# A helical minibinder against an SRPBCC family protein

A tryptophan in one of the target's helices was the landmark of this site, among aromatic and methionine side chains bordered by charged residues. The target was an SRPBCC family protein from Pseudomonadota, and the binder was a 67-residue minibinder with two helices.

Target sequence: MQYRLALDIDAPHARVVELFLDPGTLSAWQPDLVSFETIPGADPRAVGAKSRQVHKMGKREVVMVETITVHDFPERFAASYEADKVWTLVETRFVEVDAETTRWIVDNTFKCGGVVRLMAMLFPAMFRKQTLTFMQRFKDYVESAG

Starting binder: LKGKKASELTEEEKRIVISLKQARGMLFMLRIKYDYEDESKGVSSPEEKFKIIEKLAKEYAEEADNQ

A model of the two together, with the target as the first chain:
């Protein structure tokens, strides 16, 4: 399943990118992060570079492996994620519409079986809504920060 | 990363921030999987399993509306 969301943020491109990179907001994005570790390789920023993230989900700990597929941030950044027979690919782009407006584009692709696949087939709008809610919260944050 | 501003990050630290912010979709997919496993414990009826799926989808949509 694949979907794209785009949102225009009323702020200059450099400001939007600065706030997106602000680590002070990470707890709102990932409150249950246990660890992040880059997996050794020639260049941790290169296409093909891997990392391991561990998150707490209730009584479970989840290990996911990220692989960078595109690294041209802020124009494009894409990575795949794999955990527990679920695979996702996320691409993020920040496009300058004009001096005071930035377009944030997120492309999501996921491959999964079982209940997640069934829910995606029956309720695809719910998946888009989850992503859009997160994007709208960031837009509101950027526009309120001035 | 703690207490740092974006201008203070190395390129590796910037990658980490982007990676963590992009991981939300995977965590949601896994939440669906695990919530269903928990709710369907001991359930064998296909009709009851489908009702659990509908219940979960409604709950997720309502949570999104209440943010």
């Amino acid at each position: 399943m694949q979907y794209r969301l785009a949102l225009d943020i009323d702020a200059p491109h450099a400001r939007v990118v600065e706030l997106f990179l602000d680590p002070g907001t990470l707890s709102a994005w990932q409150p249950d992060l246990v660890s992040f570790e880059t997996i050794p390789g020639a260049d941790p920023r290169a296409v093909g570079a891997k990392s391991r993230q561990v998150h707490k989900m209730g009584k479970r700990e989840v290990v996911m492996v990220e692989t960078i597929t595109v690294h041209d941030f802020p124009e494009r950044f894409a990575a795949s994620y794999e955990a527990d027979k679920v695979w996702t690919l996320v691409e993020t782009r920040f496009v300058e519409v004009d001096a005071e407006t930035t377009r944030w584009i997120v492309d999501n692709t996921f491959k999964c079986g079982g209940v997640v696949r069934l829910m995606a087939m029956l309720f695809p709008a719910m998946f888009r809504k989850q992503t859009l809610t997160f994007m709208q919260r960031f837009k509101d944050y950027v526009e309120s920060a001035g | 990363l703690k207490g740092k501003k974006a201008s203070e990050l190395t390129e590796e630290e910037k990658r980490i921030v982007i990676s963590l912010k992009q991981a939300r979709g995977m965590l949601f997919m896994l939440r669906i999987k695990y919530d269903y496993e928990d709710e369907s414990k001991g359930v064998s009826s296909p009709e009851e399993k489908f009702k659990i799926i509908e219940k979960l989808a409604k709950e997720y949509a309502e949570e999104a509306d209440n943010q």

The binder's first helix made most of the contacts, passing that tryptophan, W29, and the strands carrying target M64 and Y81. Its second helix lay along the target from V115 to T133. All structures were computed, and every effect on binding was a call based on how a model scored the interface, not a measurement.

Each design added edits to the binder that was the running best, which changed only when a design improved on it.

## The first helix and the target's strands

With the edits Q22F and L30I, the binder was predicted to bind about as strongly as the starting design. Binder Q22 had hydrogen-bonded to target Y81 and T92; phenylalanine gave up those bonds but packed more widely, reaching target F20. Isoleucine at 30 kept target V62, A83 and V86 and lost M57. Added nonpolar packing may have offset the losses. Neither edit was kept.

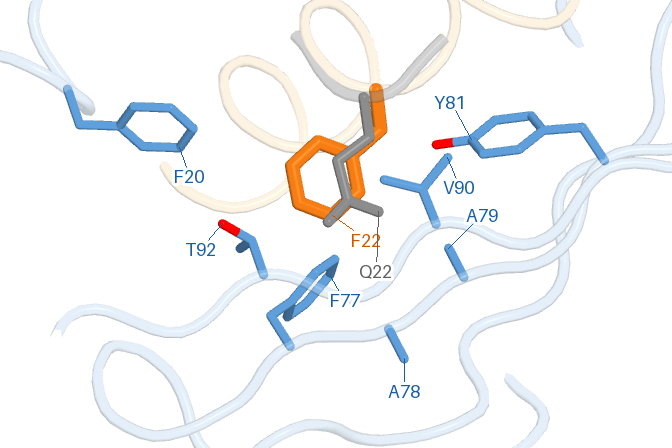
Q22F near target F20, Y81 and T92, with the old side chain in gray, the new one in orange and target residues in blue. Each close-up shows one of several predicted models, with close polar atoms joined by dashes; some don't hold up in repeat predictions, and the text doesn't count them.

The A23T and A64F variant was scored as beneficial to predicted binding. Threonine kept the alanine's packing on target M64 and Y81 and added a hydrogen bond to Q30, a suitable match for a partly polar pocket. On the second helix, phenylalanine stayed on target K129 and exchanged T133 for M126 and Q130. Either edit could have supplied the gain, and both entered the running best.

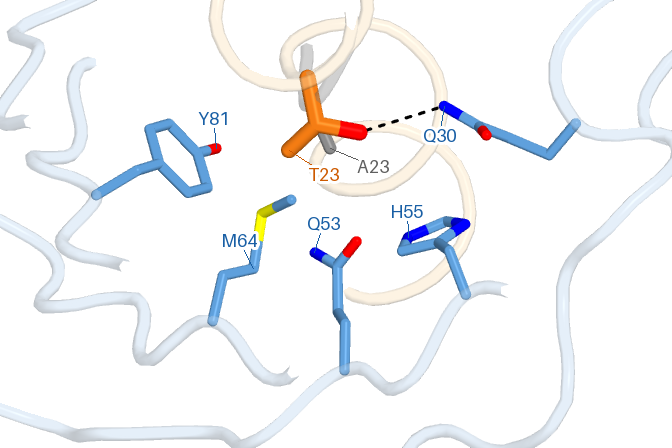
A23T among target Q30, M64 and Y81.

The R15K and F28P form was predicted to grip the target far less tightly, and was dropped. Lysine preserved the salt bridge to target E66 but lost the arginine's hydrogen bond to the P44 backbone. Proline at 28 left target M126 and F127, retaining only Q130. Lacking a backbone NH, it may also have distorted the first helix, though the edits were not separated.

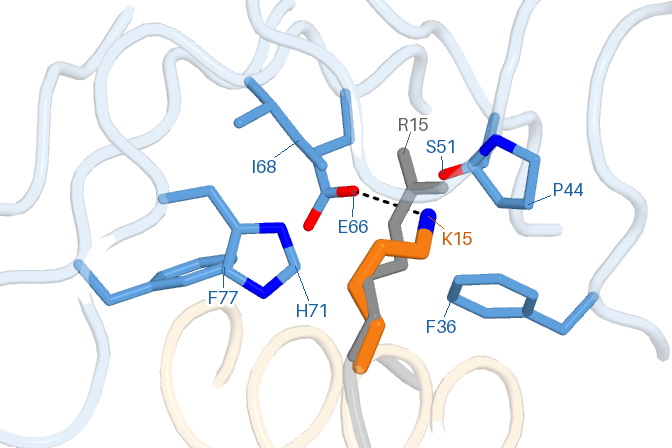
R15K beside target P44, E66 and I68.

L30M with I53L, against the running best, was computed to be about equivalent. Methionine at 30 held target V62 and V86 while losing M57 and A83. Leucine at 53, on the second helix, held V115 and L118 while losing M119. Both sites stayed hydrophobic, which may have mattered more than the exact fit. The running best stood.

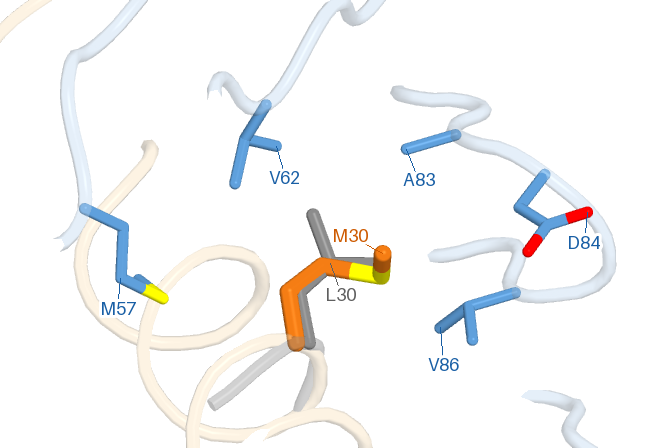
L30M near target M57, V62, A83 and V86.

The outcome of G25P was a predicted gain in binding. Glycine, midway along the first helix, had only grazed target Q130, whereas proline packed against N108. Proline usually disturbs a helix, but here its ring may have filled an empty space or favored a useful bend. The gain came even though binder E37 lost its salt bridge to target R60. This single edit was carried forward.

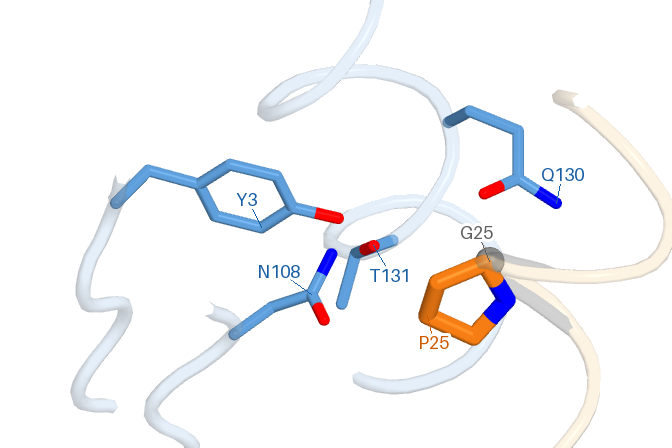
G25P with target N108 and Q130.

The complex with the S19Y and L27I variant was predicted to be about as tight as the running best. Binder S19 had hydrogen-bonded to target E66; tyrosine instead bonded to H55 and packed across F36, Q53, H55, M64 and Y81. Isoleucine at 27 kept target M57 but traded H55 and M64 for P31. The tyrosine thus covered surface that position 27 vacated, possibly balancing the changes. Neither was retained.

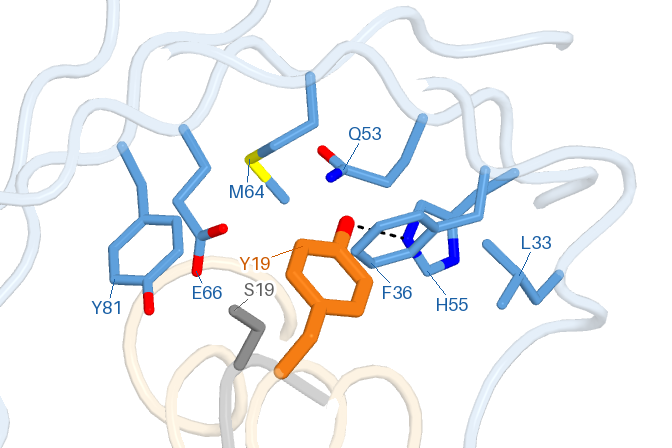
S19Y among target Q53, H55, M64 and E66.

Edited by L30S and A57I, the binder was expected to bind less strongly. Serine at 30 touched only target V62, leaving M57, A83 and V86. Isoleucine at 57 added target M126 to the alanine's contacts with M119 and F123. Since isoleucine and methionine had been tolerated at 30, a small polar residue in that hydrophobic pocket was a plausible cause, although crowding at 57 could not be excluded. The pair was discarded.

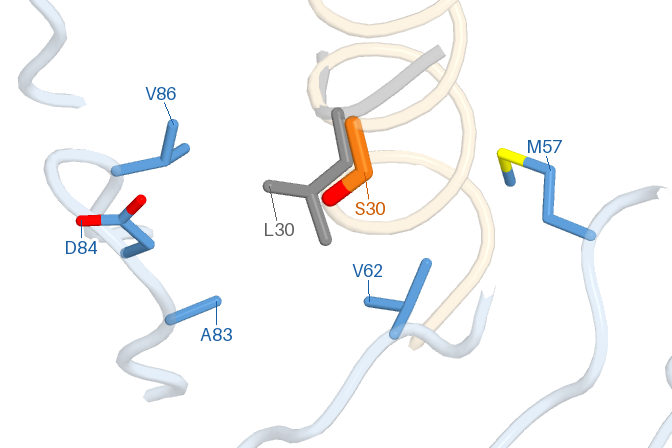
L30S facing target V62, A83 and V86.

## Where the first helix met the target's helices

The verdict on L9I with F28I was detrimental for predicted binding, and neither was kept. In the binder's opening loop, isoleucine at 9 rested on target P23 as leucine had. At 28, it lost target M126 and F127 and kept Q130, just as proline had. The larger contact change pointed to position 28, where a side chain branched close to the backbone may have fitted poorly.

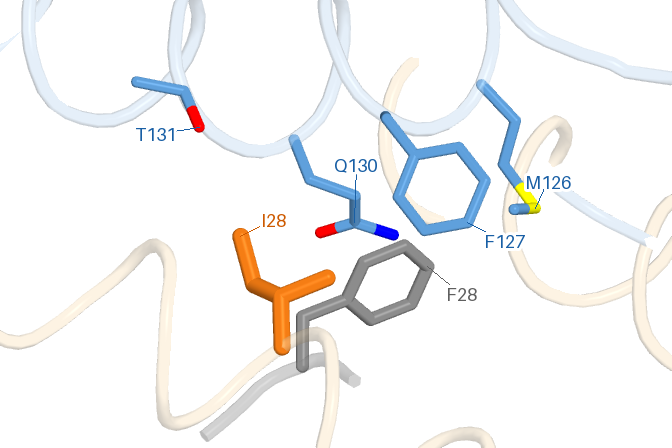
F28I beside target M126, F127 and Q130.

The R24Q form gripped the target about as tightly in the prediction. Glutamine preserved the hydrogen bond to the backbone of target W29 and the packing on F134. It lost the arginine's packing against W29 but gained a hydrogen bond to Q130. An uncharged hydrogen-bond donor apparently sufficed here, though without a gain the running best kept arginine.

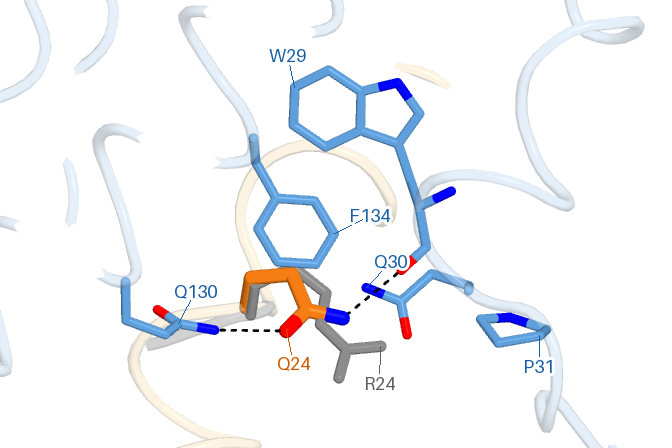
R24Q near target W29, Q130 and F134.

L27I with L56A came out far weaker than the running best in predicted binding, and was set aside. Isoleucine again left target H55 and M64, now lying against W29, P31 and M57. Binder L56 had only brushed target M119, and alanine made no steady contact. L27I had been tolerated alongside S19Y, so either that tyrosine had compensated for it or L56A did harm, perhaps by loosening the binder's own fold.

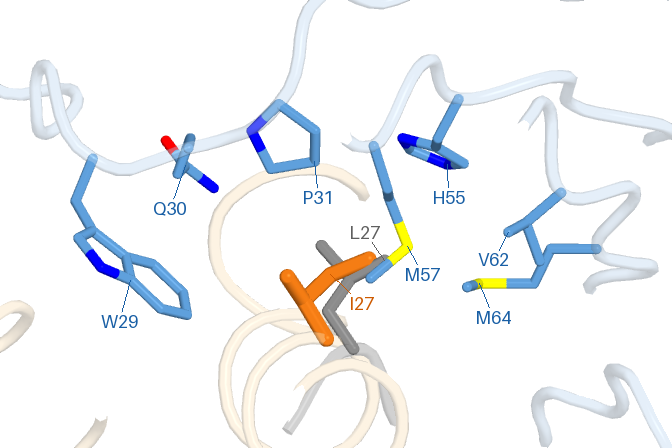
L27I among target W29, P31, H55, M57 and M64.

R31F resulted in a predicted loss of binding and was not adopted. Arginine and phenylalanine both packed on target M57, and little changed elsewhere, so the contacts did not explain the result. A flexible, charged side chain may simply have suited this position better than a rigid aromatic ring.

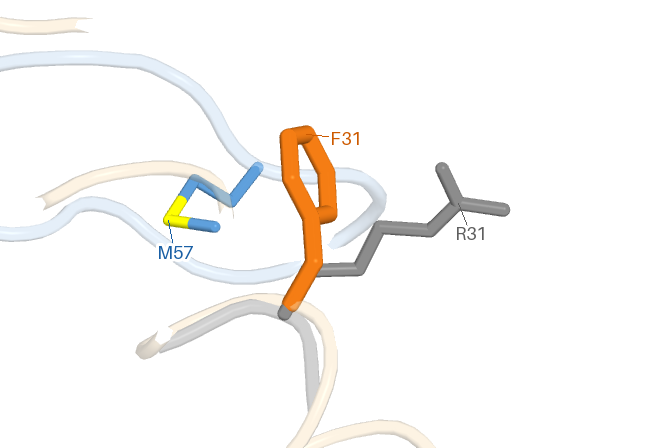
R31F against target M57.

The complex carrying T23S and K33H was modelled as about as tight as the running best. Serine kept the hydrogen bond to target Q30 and added another to Q53, while losing M64. Histidine at 33 gave up the lysine's salt bridge and backbone hydrogen bond to target D84 and only skimmed V115 and V116. That ion pair therefore looked dispensable, unless the serine made up for it. Neither edit went forward.

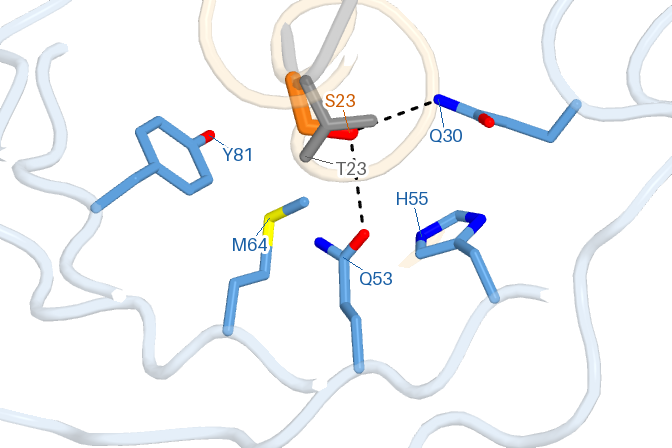
T23S near target Q30, Q53, M64 and Y81.

## The second helix and the charged rim

Given Y36F and A61N, the binder was predicted to bind more strongly. Phenylalanine at 36 packed on target V115 as tyrosine had. Alanine at 61 had scarcely reached target K129, whereas asparagine hydrogen-bonded to it and packed on M126. Elsewhere, binder R24 regained a hydrogen bond to target Q30, and E37 its salt bridge to R60. The new contacts suggested a role for A61N, but it was never tested alone. Both edits joined the running best.

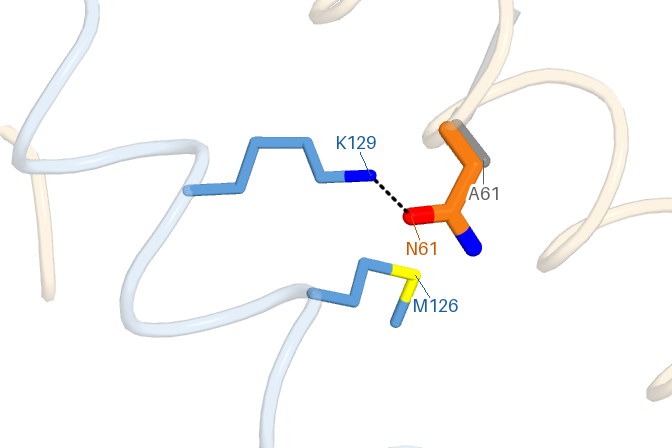
A61N beside target M126 and K129.

The K33D and I53L variant was judged detrimental to computed binding. Aspartate replaced the salt bridge to target D84 with a like charge close by, while leucine at 53 kept the contacts with V115, L118 and M119. I53L and histidine at 33 had each been tolerated in earlier pairs, so repulsion seemed a likelier cause than the missing salt bridge alone. The running best stayed.

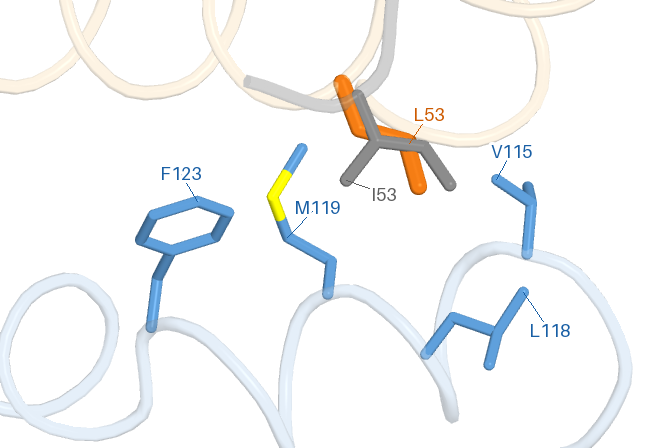
I53L against target V115, L118 and M119.

The I16V form was predicted to hold the target about as tightly, and was not taken up. Valine, early in the first helix, packed on target F36 just as isoleucine had. The extra carbon of isoleucine apparently contributed little against that ring.

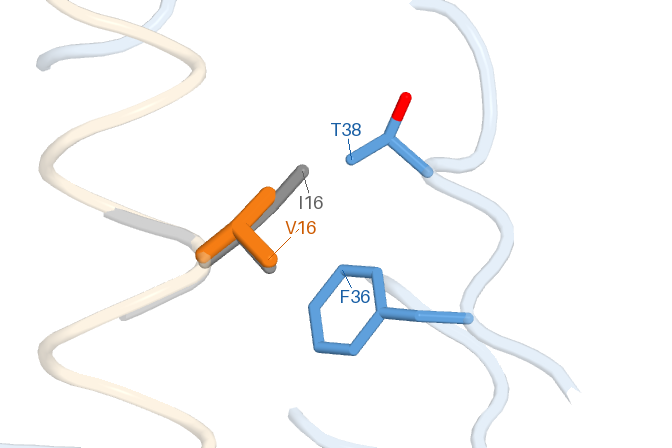
I16V near target F36 and T38.

F28Y with E37V, compared with the running best, was computed to be far weaker. Tyrosine retained the packing on target M126, F127 and Q130, but may have pushed a hydroxyl into a largely nonpolar space. Valine at 37 lost the salt bridge to target R60. The G25P design had improved while losing that same bridge, so its absence alone was an unconvincing explanation. Neither edit was isolated or kept.

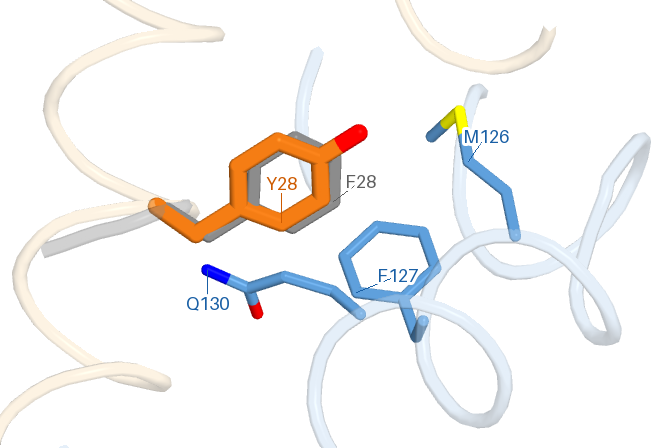
F28Y among target M126, F127 and Q130.

## The binder's opening loop and the face around W29

K4I with I16V brought no real change in predicted binding. Position 4, in the opening loop, only grazed target D22 and P23 as either lysine or isoleucine, and valine at 16 again rested on target F36. With I16V already neutral alone, K4I appeared neutral too. The running best was unchanged.

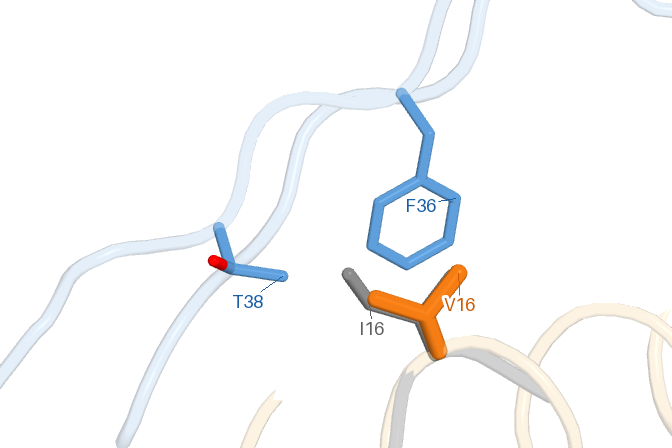
I16V, made together with K4I, beside target F36 and T38.

The complex with L20Q and F28L was expected to be about as tight as the running best. Glutamine at 20 lost the leucine's packing on target L26, Q30 and F36, but kept L33 and hydrogen-bonded to Q53. Leucine at 28 lost target M126 yet held F127 and Q130. Position 28 therefore did not seem to require a ring, and a nonpolar side chain reaching F127 may have been enough. These edits were not kept.

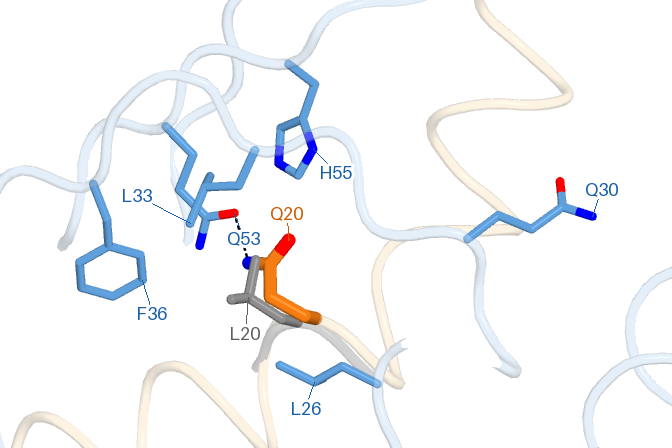
L20Q among target L26, L33, F36 and Q53.

## The whole interface

The best design overall carried A23T, G25P, Y36F, A61N and A64F. It was predicted to bind far better than the start, with a confidently modelled interface.

Final binder: LKGKKASELTEEEKRIVISLKQTRPMLFMLRIKYDFEDESKGVSSPEEKFKIIEKLAKEYNEEFDNQ

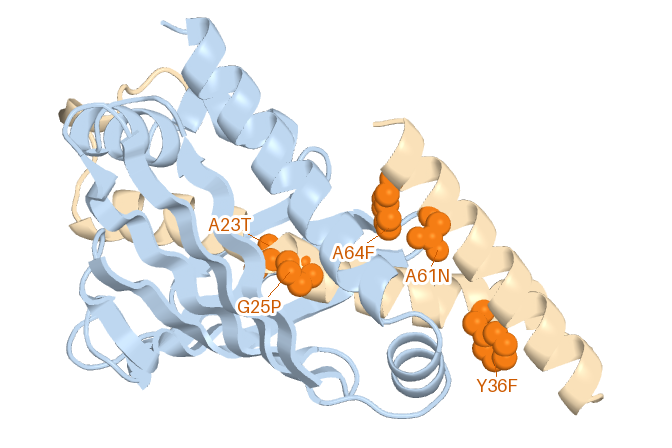
The final complex, with the target in pale blue, the binder in pale orange and side chains that differ from the start as orange spheres.

The predictions favored a first helix with a hydrophobic middle: leucine at binder position 27 against target H55 and M64, phenylalanine or leucine at 28 against F127, and a sizeable nonpolar residue at 30 against V62 and V86. Binder I18, K21, M26 and M29 also made broad contacts, but were never varied. Proline at 25 gave the only gain traceable to a single edit.

Around that core, the models favored a small hydroxyl-bearing residue at 23 for target Q30, a hydrogen-bond donor at 24 for the W29 backbone, and arginine over phenylalanine at 31. On the second helix, asparagine at 61 and phenylalanine at 64 suited target M126 and K129, though each arrived with another edit.

The predictions argued against R31F and, on the less certain evidence of paired edits, against proline, isoleucine or tyrosine at 28, serine at 30, and a negative charge at 33 facing target D84.